Designing a minibinder against a bacterial DUF6194 domain-containing protein

Target sequence: MNEVSPIKIIDFCLKNLDHTVLINAWGEKVVFYNPNGSLKRGIYVLTVKEKDGANDKSSHLDREAIFRVNIGIKKNTFTNMFGAIPKRPSAGKVIDMNFDFTEINKIIPHPVYGWMAWVCVLNPSELLFEQFKLLILESYNLAVEKYNLKYESEFR

Starting binder sequence: MRRRRRVIKVIVKVVIIDGEKKVKVYEYVQNEDGTVDLDVDVYNNAQEAAYALGDGDVVADLE

Predicted starting complex, target first:
Amino acid sequence: MNEVSPIKIIDFCLKNLDHTVLINAWGEKVVFYNPNGSLKRGIYVLTVKEKDGANDKSSHLDREAIFRVNIGIKKNTFTNMFGAIPKRPSAGKVIDMNFDFTEINKIIPHPVYGWMAWVCVLNPSELLFEQFKLLILESYNLAVEKYNLKYESEFR
Amino acid sequence: MRRRRRVIKVIVKVVIIDGEKKVKVYEYVQNEDGTVDLDVDVYNNAQEAAYALGDGDVVADLE
């Protein structure tokens, strides 16, 4: 049973998802959609967090060899997996859902940004990562659509 | 499927609310009939705004 490293997850995205770049932002390694280098950063596809932050510490990422992979998905996909979209938490708090945000190898709502239909997984196995790839592709397709709507105006 | 609203312009300002630094985002949204609405949101920090908008460039100058 092999776990998938953060480097391999990022490399999967960069090799298989056109126009993606890796940039560090706000304490995370971020895969952005950024066609032709037109943006300073880009549209979020996937993030990797390897250390706790002041506003995001419920996953206890400061444990040895723990990391969390985060992606935004469609609201319908989120609700099919977890039920109703949770309310926005107060600053420094987590969403009001009954999940163990420290659990590894399980797809769960993002503890801070689940209210925006973000999901995550800590230390995925290779088997779970194969399933998670479908959600990564969904996030990528959303990013492409968002870029096109926002930065490729057709308005006369 | 229902018609979608499109964001056509974004303005971001750092503001102080109750002594704390916040990020205020103004989104100009075009409806399918061509009218433009202004949506305003306040976020705790640049990262929250970036996640909410799915866009790392909206707040890129705030680092």

All structures and outcomes here came from computational prediction, and none was measured in an assay.

Step 1. The edit Gly56Asn changed a binder loop residue whose backbone hydrogen-bonded to the target's Arg41 and Gly42. It was predicted to be tolerated, and the starting design stayed in place. Asn56 lost the Arg41 bond but kept the one to Gly42, hydrogen-bonded to Trp26 and lay against Phe32, Arg41 and Tyr44. There seemed to be room for a side chain, but the added contacts brought no clear gain.

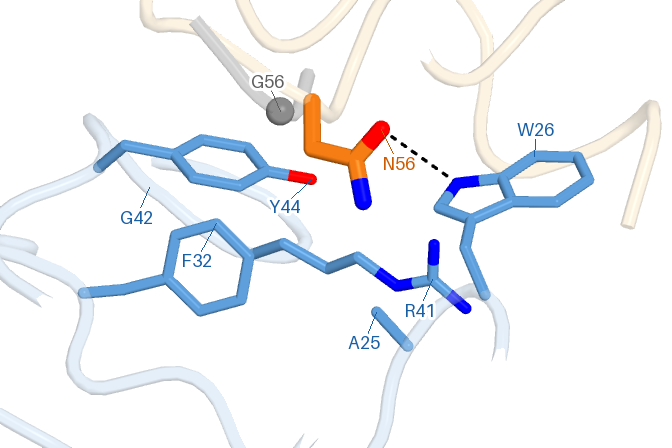
Gly56Asn with target Trp26, Phe32, Arg41, Gly42 and Tyr44, showing the old residue in gray, the new one in orange and the target's residues in blue. Throughout, dashed lines are the polar contacts of just the one model drawn; the description keeps to bonds found in a majority of the models.

Step 2. Gln47Ile replaced a residue in the binder's first helix that rested on target Trp26 and hydrogen-bonded to Glu28. The design scored about level with the start, and the edit was set aside. Isoleucine kept the Trp26 contact but could not form the hydrogen bond, which suggested that this bond was dispensable.

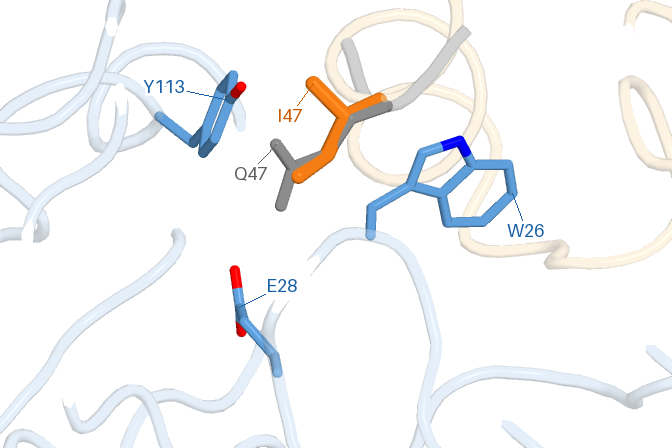
Gln47Ile with target Trp26, Glu28 and Tyr113.

Step 3. Gly54Asn altered the loop just after that helix, where the glycine formed a backbone hydrogen bond with target Tyr44. The predicted effect was negative. Asn54 kept the bond and also touched target Lys146, so the contacts did not explain the decline. The loop may have needed glycine's small size or backbone freedom.

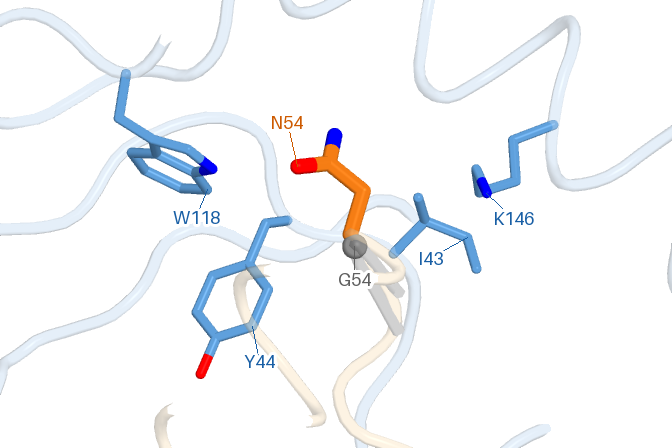
Gly54Asn with target Ile43, Tyr44 and Lys146.

Step 4. Glu63Leu changed the binder's last residue, which formed a salt bridge with target Arg41. The edit was predicted to be harmless, though it was not kept. Leucine found no lasting partner on the target, so the salt bridge apparently added little in this design.

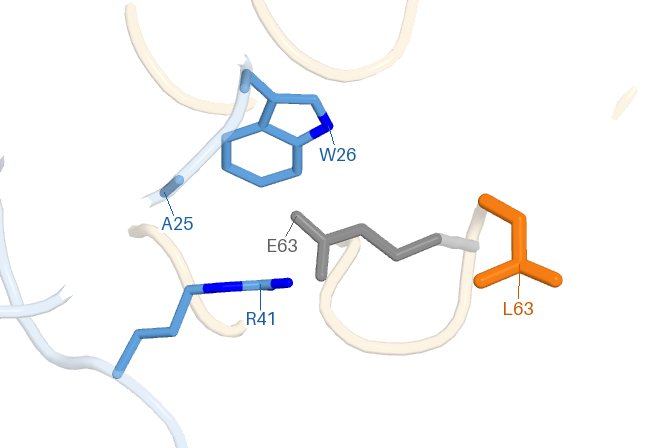
Glu63Leu with target Ala25, Trp26 and Arg41.

Step 5. Glu63Arg reversed the charge of the same partner of target Arg41. Again the predicted effect was neutral, and the start remained the best design so far. Arg63 only grazed target Trp26. A flexible chain end could probably turn away from a like charge at little cost.

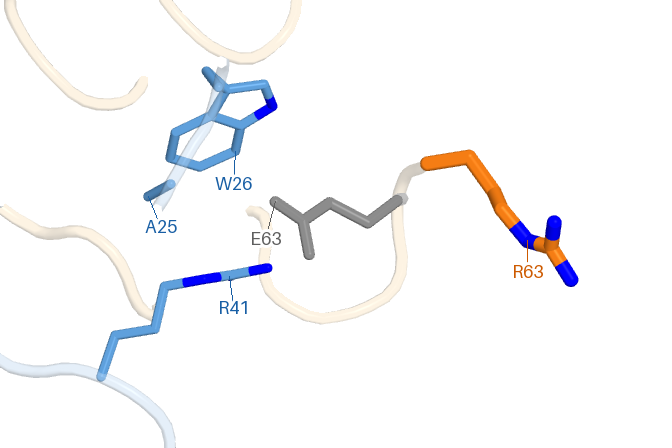
Glu63Arg with target Ala25, Trp26 and Arg41.

Step 6. Tyr43Phe removed the hydroxyl from a residue in the binder's third strand that lightly brushed target Arg88 and Trp115. The variant scored much like the start and did not replace it. Phenylalanine made the same faint contacts, implying that the hydroxyl was not needed.

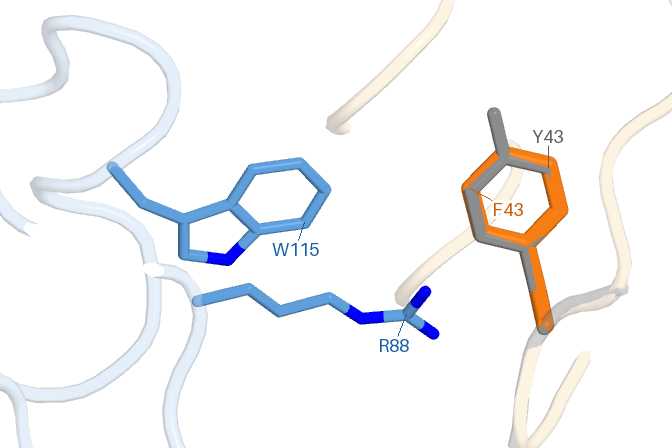
Tyr43Phe with target Arg88 and Trp115.

Step 7. Tyr43His put a smaller, more polar ring in place of the tyrosine at the edge of target Arg88 and Trp115. This was predicted to be tolerated, and the best design so far was unchanged. His43 hydrogen-bonded to Arg88 without evident benefit, perhaps because the new bond merely replaced bonds to water.

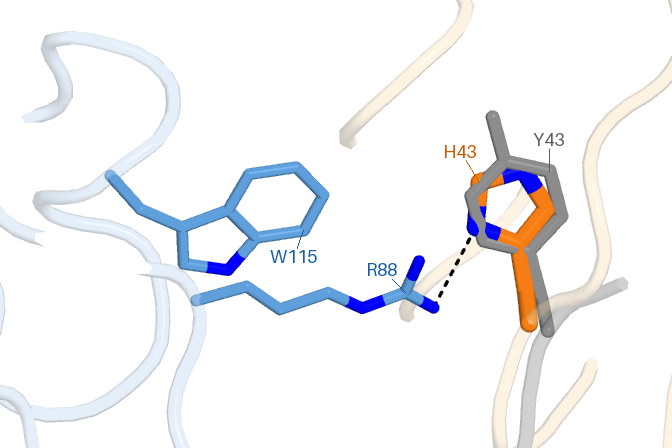
Tyr43His with target Arg88 and Trp115.

Step 8. Asn44His changed the neighboring binder loop residue, which lay against target Ala91. The predicted effect was positive, and the edit was carried forward. His44 covered both Ser90 and Ala91 and hydrogen-bonded to the Ala91 backbone. Its ring probably suited this target loop by combining a broader surface with a polar anchor. Binder Ala60 and Glu63 also gained contacts, but the same ones had appeared in step 1 without an improvement.

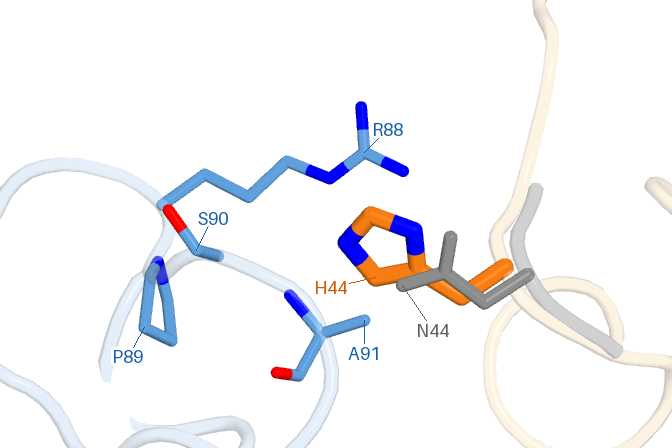
Asn44His with target Arg88, Pro89, Ser90 and Ala91.

Step 9. Asp57Glu lengthened a binder loop residue that nestled against target Leu39, Lys40 and Arg41 and hydrogen-bonded to the backbone of Lys40, Arg41 and Gly42. It scored below the best design so far, which now carried His44. Glu57 lost the Gly42 bond and the packing against Arg41. With the charge unchanged, the likely cause was geometry: the shorter aspartate placed its carboxylate better among the backbone NH groups.

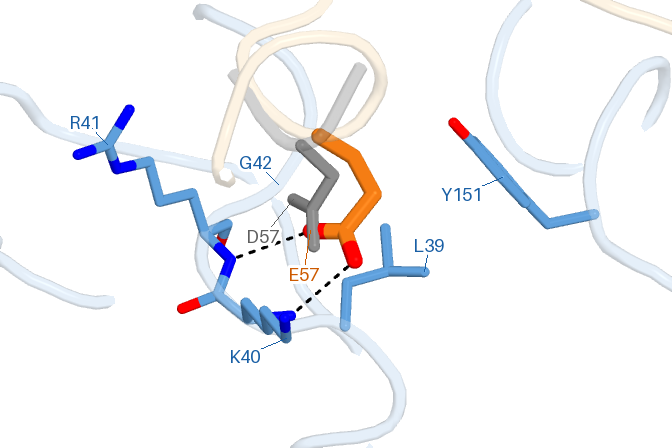
Asp57Glu with target Leu39, Lys40, Arg41 and Gly42.

Step 10. Ala50Leu enlarged a residue of the binder's first helix that sat against target Trp26 and Tyr44. The edit was predicted to be harmful. Leucine touched both rings, but binder Gln47 and Val59 lost contact with Trp26, and binder Tyr51 with Tyr44. The extra bulk seemed to crowd its neighbors off a surface that alanine already fitted.

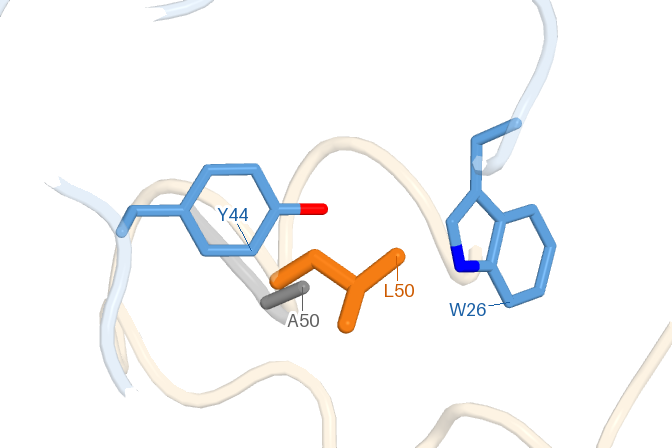
Ala50Leu with target Trp26 and Tyr44.

Step 11. Tyr51Asn replaced the next helix residue, which hydrogen-bonded to target Glu28 and Thr47 and packed among Glu28, Tyr44, Tyr113 and Trp118. The predicted effect was negative. Asn51 touched only Tyr44 and Tyr113, and binder Glu48 lost its salt bridge to target Arg88. Asparagine was probably too short to fill this aromatic site or reach its polar partners.

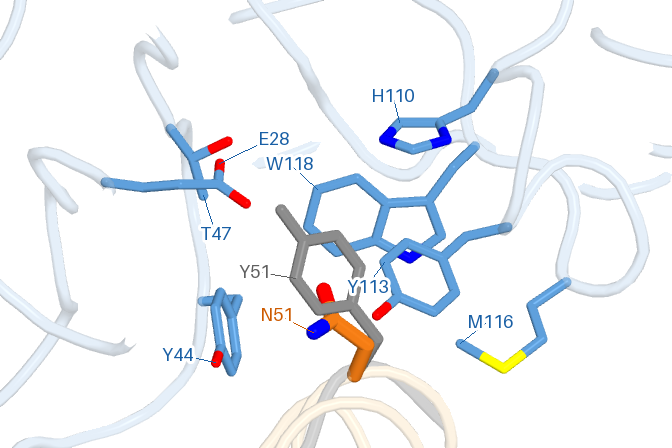
Tyr51Asn with target Glu28, Tyr44, Thr47, Tyr113 and Trp118.

Step 12. Tyr43Ser put a small polar side chain at the strand position that skimmed target Arg88 and Trp115. It scored far below the best design so far. Serine made no persistent target contact, and elsewhere the binder lost contacts with Ala25, Lys40 and Arg41 while gaining others with Arg88 and Tyr113. Losing such faint direct contacts hardly explained so large a drop. Since phenylalanine and histidine had been tolerated, a ring here may have supported the binder's own fold.

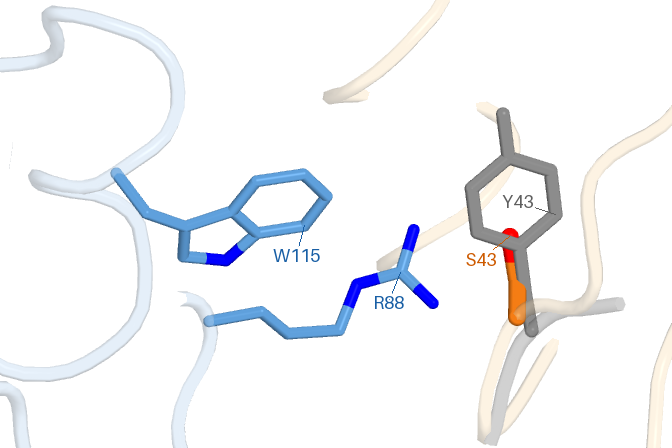
Tyr43Ser with target Arg88 and Trp115.

Step 13. Gln30Glu added a negative charge to the binder's second strand, at a residue in only marginal contact with target Phe155. The edit was predicted to be advantageous and joined His44 in the best design so far. Glu30 had no stable contact with the target, so the contacts offered no explanation. Longer-range attraction to the target's lysines and arginines was one possibility.

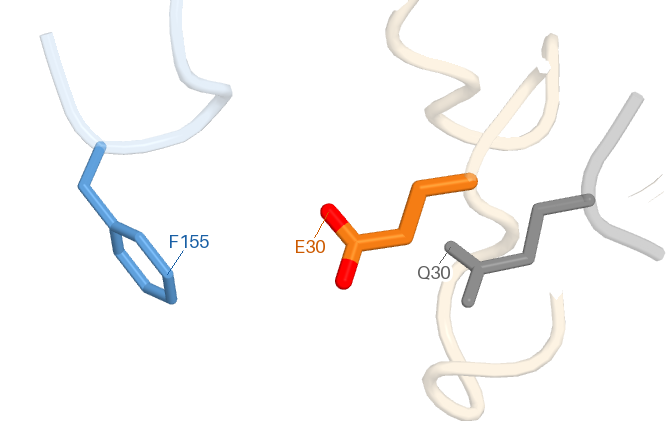
Gln30Glu with target Phe155.

Step 14. Glu63Tyr returned to the binder's last residue, which by now lay against target Ala25 and Trp26, hydrogen-bonded to the Trp26 backbone and paired with Arg41. The predicted effect was negative. Tyrosine kept none of these contacts, and binder Val7 and Glu27 lost theirs with target Lys150. Leucine and arginine had been tolerated when Glu63 did less, so the glutamate may have become more valuable, or the bulky ring may have fitted poorly.

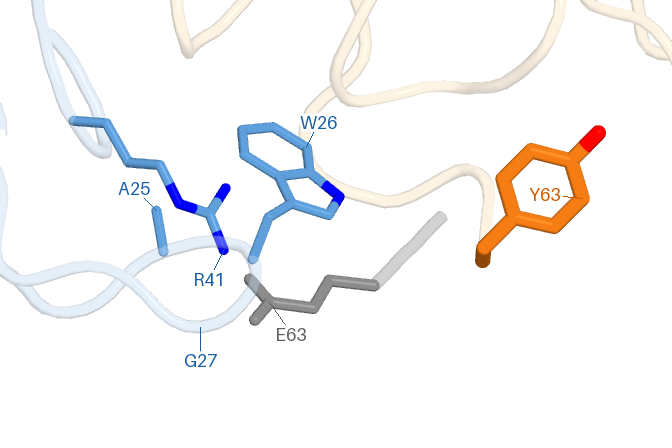
Glu63Tyr with target Ala25, Trp26 and Arg41.

Step 15. Ala46Ile placed a branched side chain in the binder's first helix, where alanine touched target Trp26. It was predicted to be damaging. Ile46 still met Trp26, but binder Val7 and Glu27 parted from target Lys150, and binder Ala60 from Arg41. Extra bulk may have shifted the binder, and isoleucine also favors a helix less than alanine does.

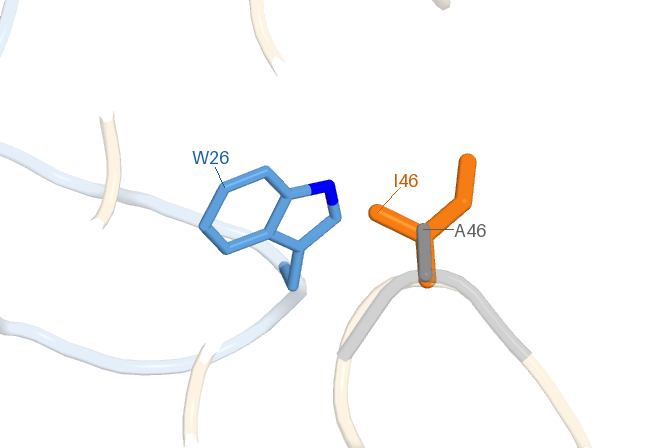
Ala46Ile with target Trp26.

Step 16. Tyr51Arg replaced the binder tyrosine that sat among target Tyr44, Tyr113 and Trp118 and hydrogen-bonded to Glu28, Thr47 and Trp118. The variant scored below the best design so far. Arg51 formed a salt bridge with Glu28, stayed against the aromatic rings and reached Met116, but the bonds to Thr47 and Trp118 disappeared. Together with the asparagine result, this suggested that the site preferred a rigid ring with a hydroxyl at its tip.

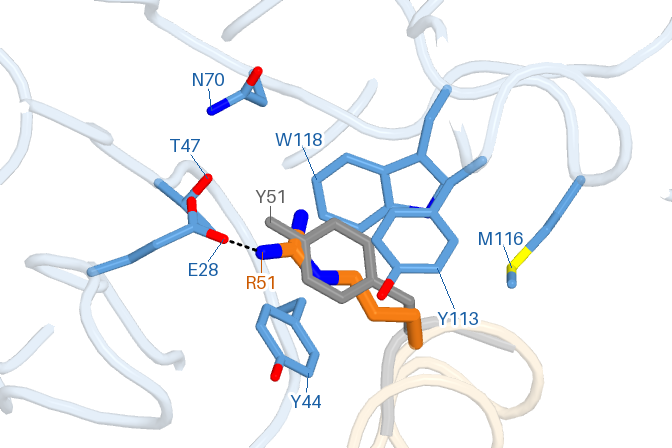
Tyr51Arg with target Glu28, Tyr44, Thr47, Tyr113, Met116 and Trp118.

The best design overall carried Asn44His and Gln30Glu. It scored far above the start, and its interface was predicted with confidence.

Final binder sequence: MRRRRRVIKVIVKVVIIDGEKKVKVYEYVENEDGTVDLDVDVYHNAQEAAYALGDGDVVADLE

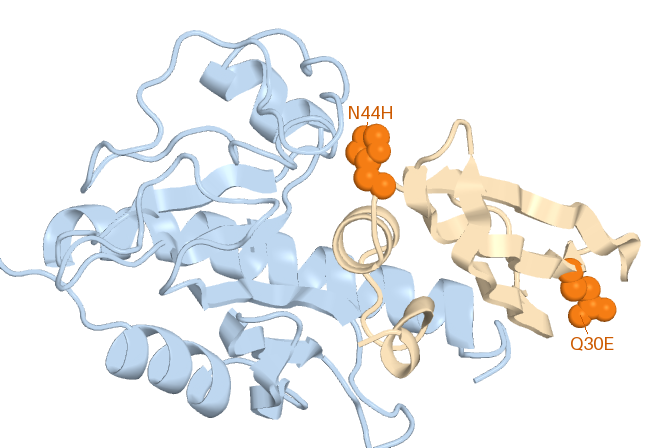
The final complex, with the target in pale blue, the binder in pale orange and the side chains that differ from the start as orange spheres.

The predictions favored a binder whose first helix fitted closely against the target's aromatic residues. Tyrosine at binder position 51 combined aromatic packing with hydrogen bonds to target Glu28 and Thr47, while small alanines at 46 and 50 suited target Trp26. In the following loop, the predictions favored glycine at 54 and a short aspartate at 57 against the target backbone from Lys40 to Gly42. Histidine at 44 suited the target loop from Arg88 to Ala91. Binder Glu48 and Asp55 formed salt bridges with target Arg88 and Lys150, although neither was tested by an edit.

At the margins, the predictions favored an aromatic ring at binder position 43 and glutamate at 30, for reasons the contacts did not reveal. Positions 47 and 56 accepted the replacements tried, and glutamate remained the safest choice at 63. The changes to avoid were added bulk at 46, 50 or 54, a longer acid at 57, asparagine or arginine at 51, tyrosine at 63 and, above all, serine at 43.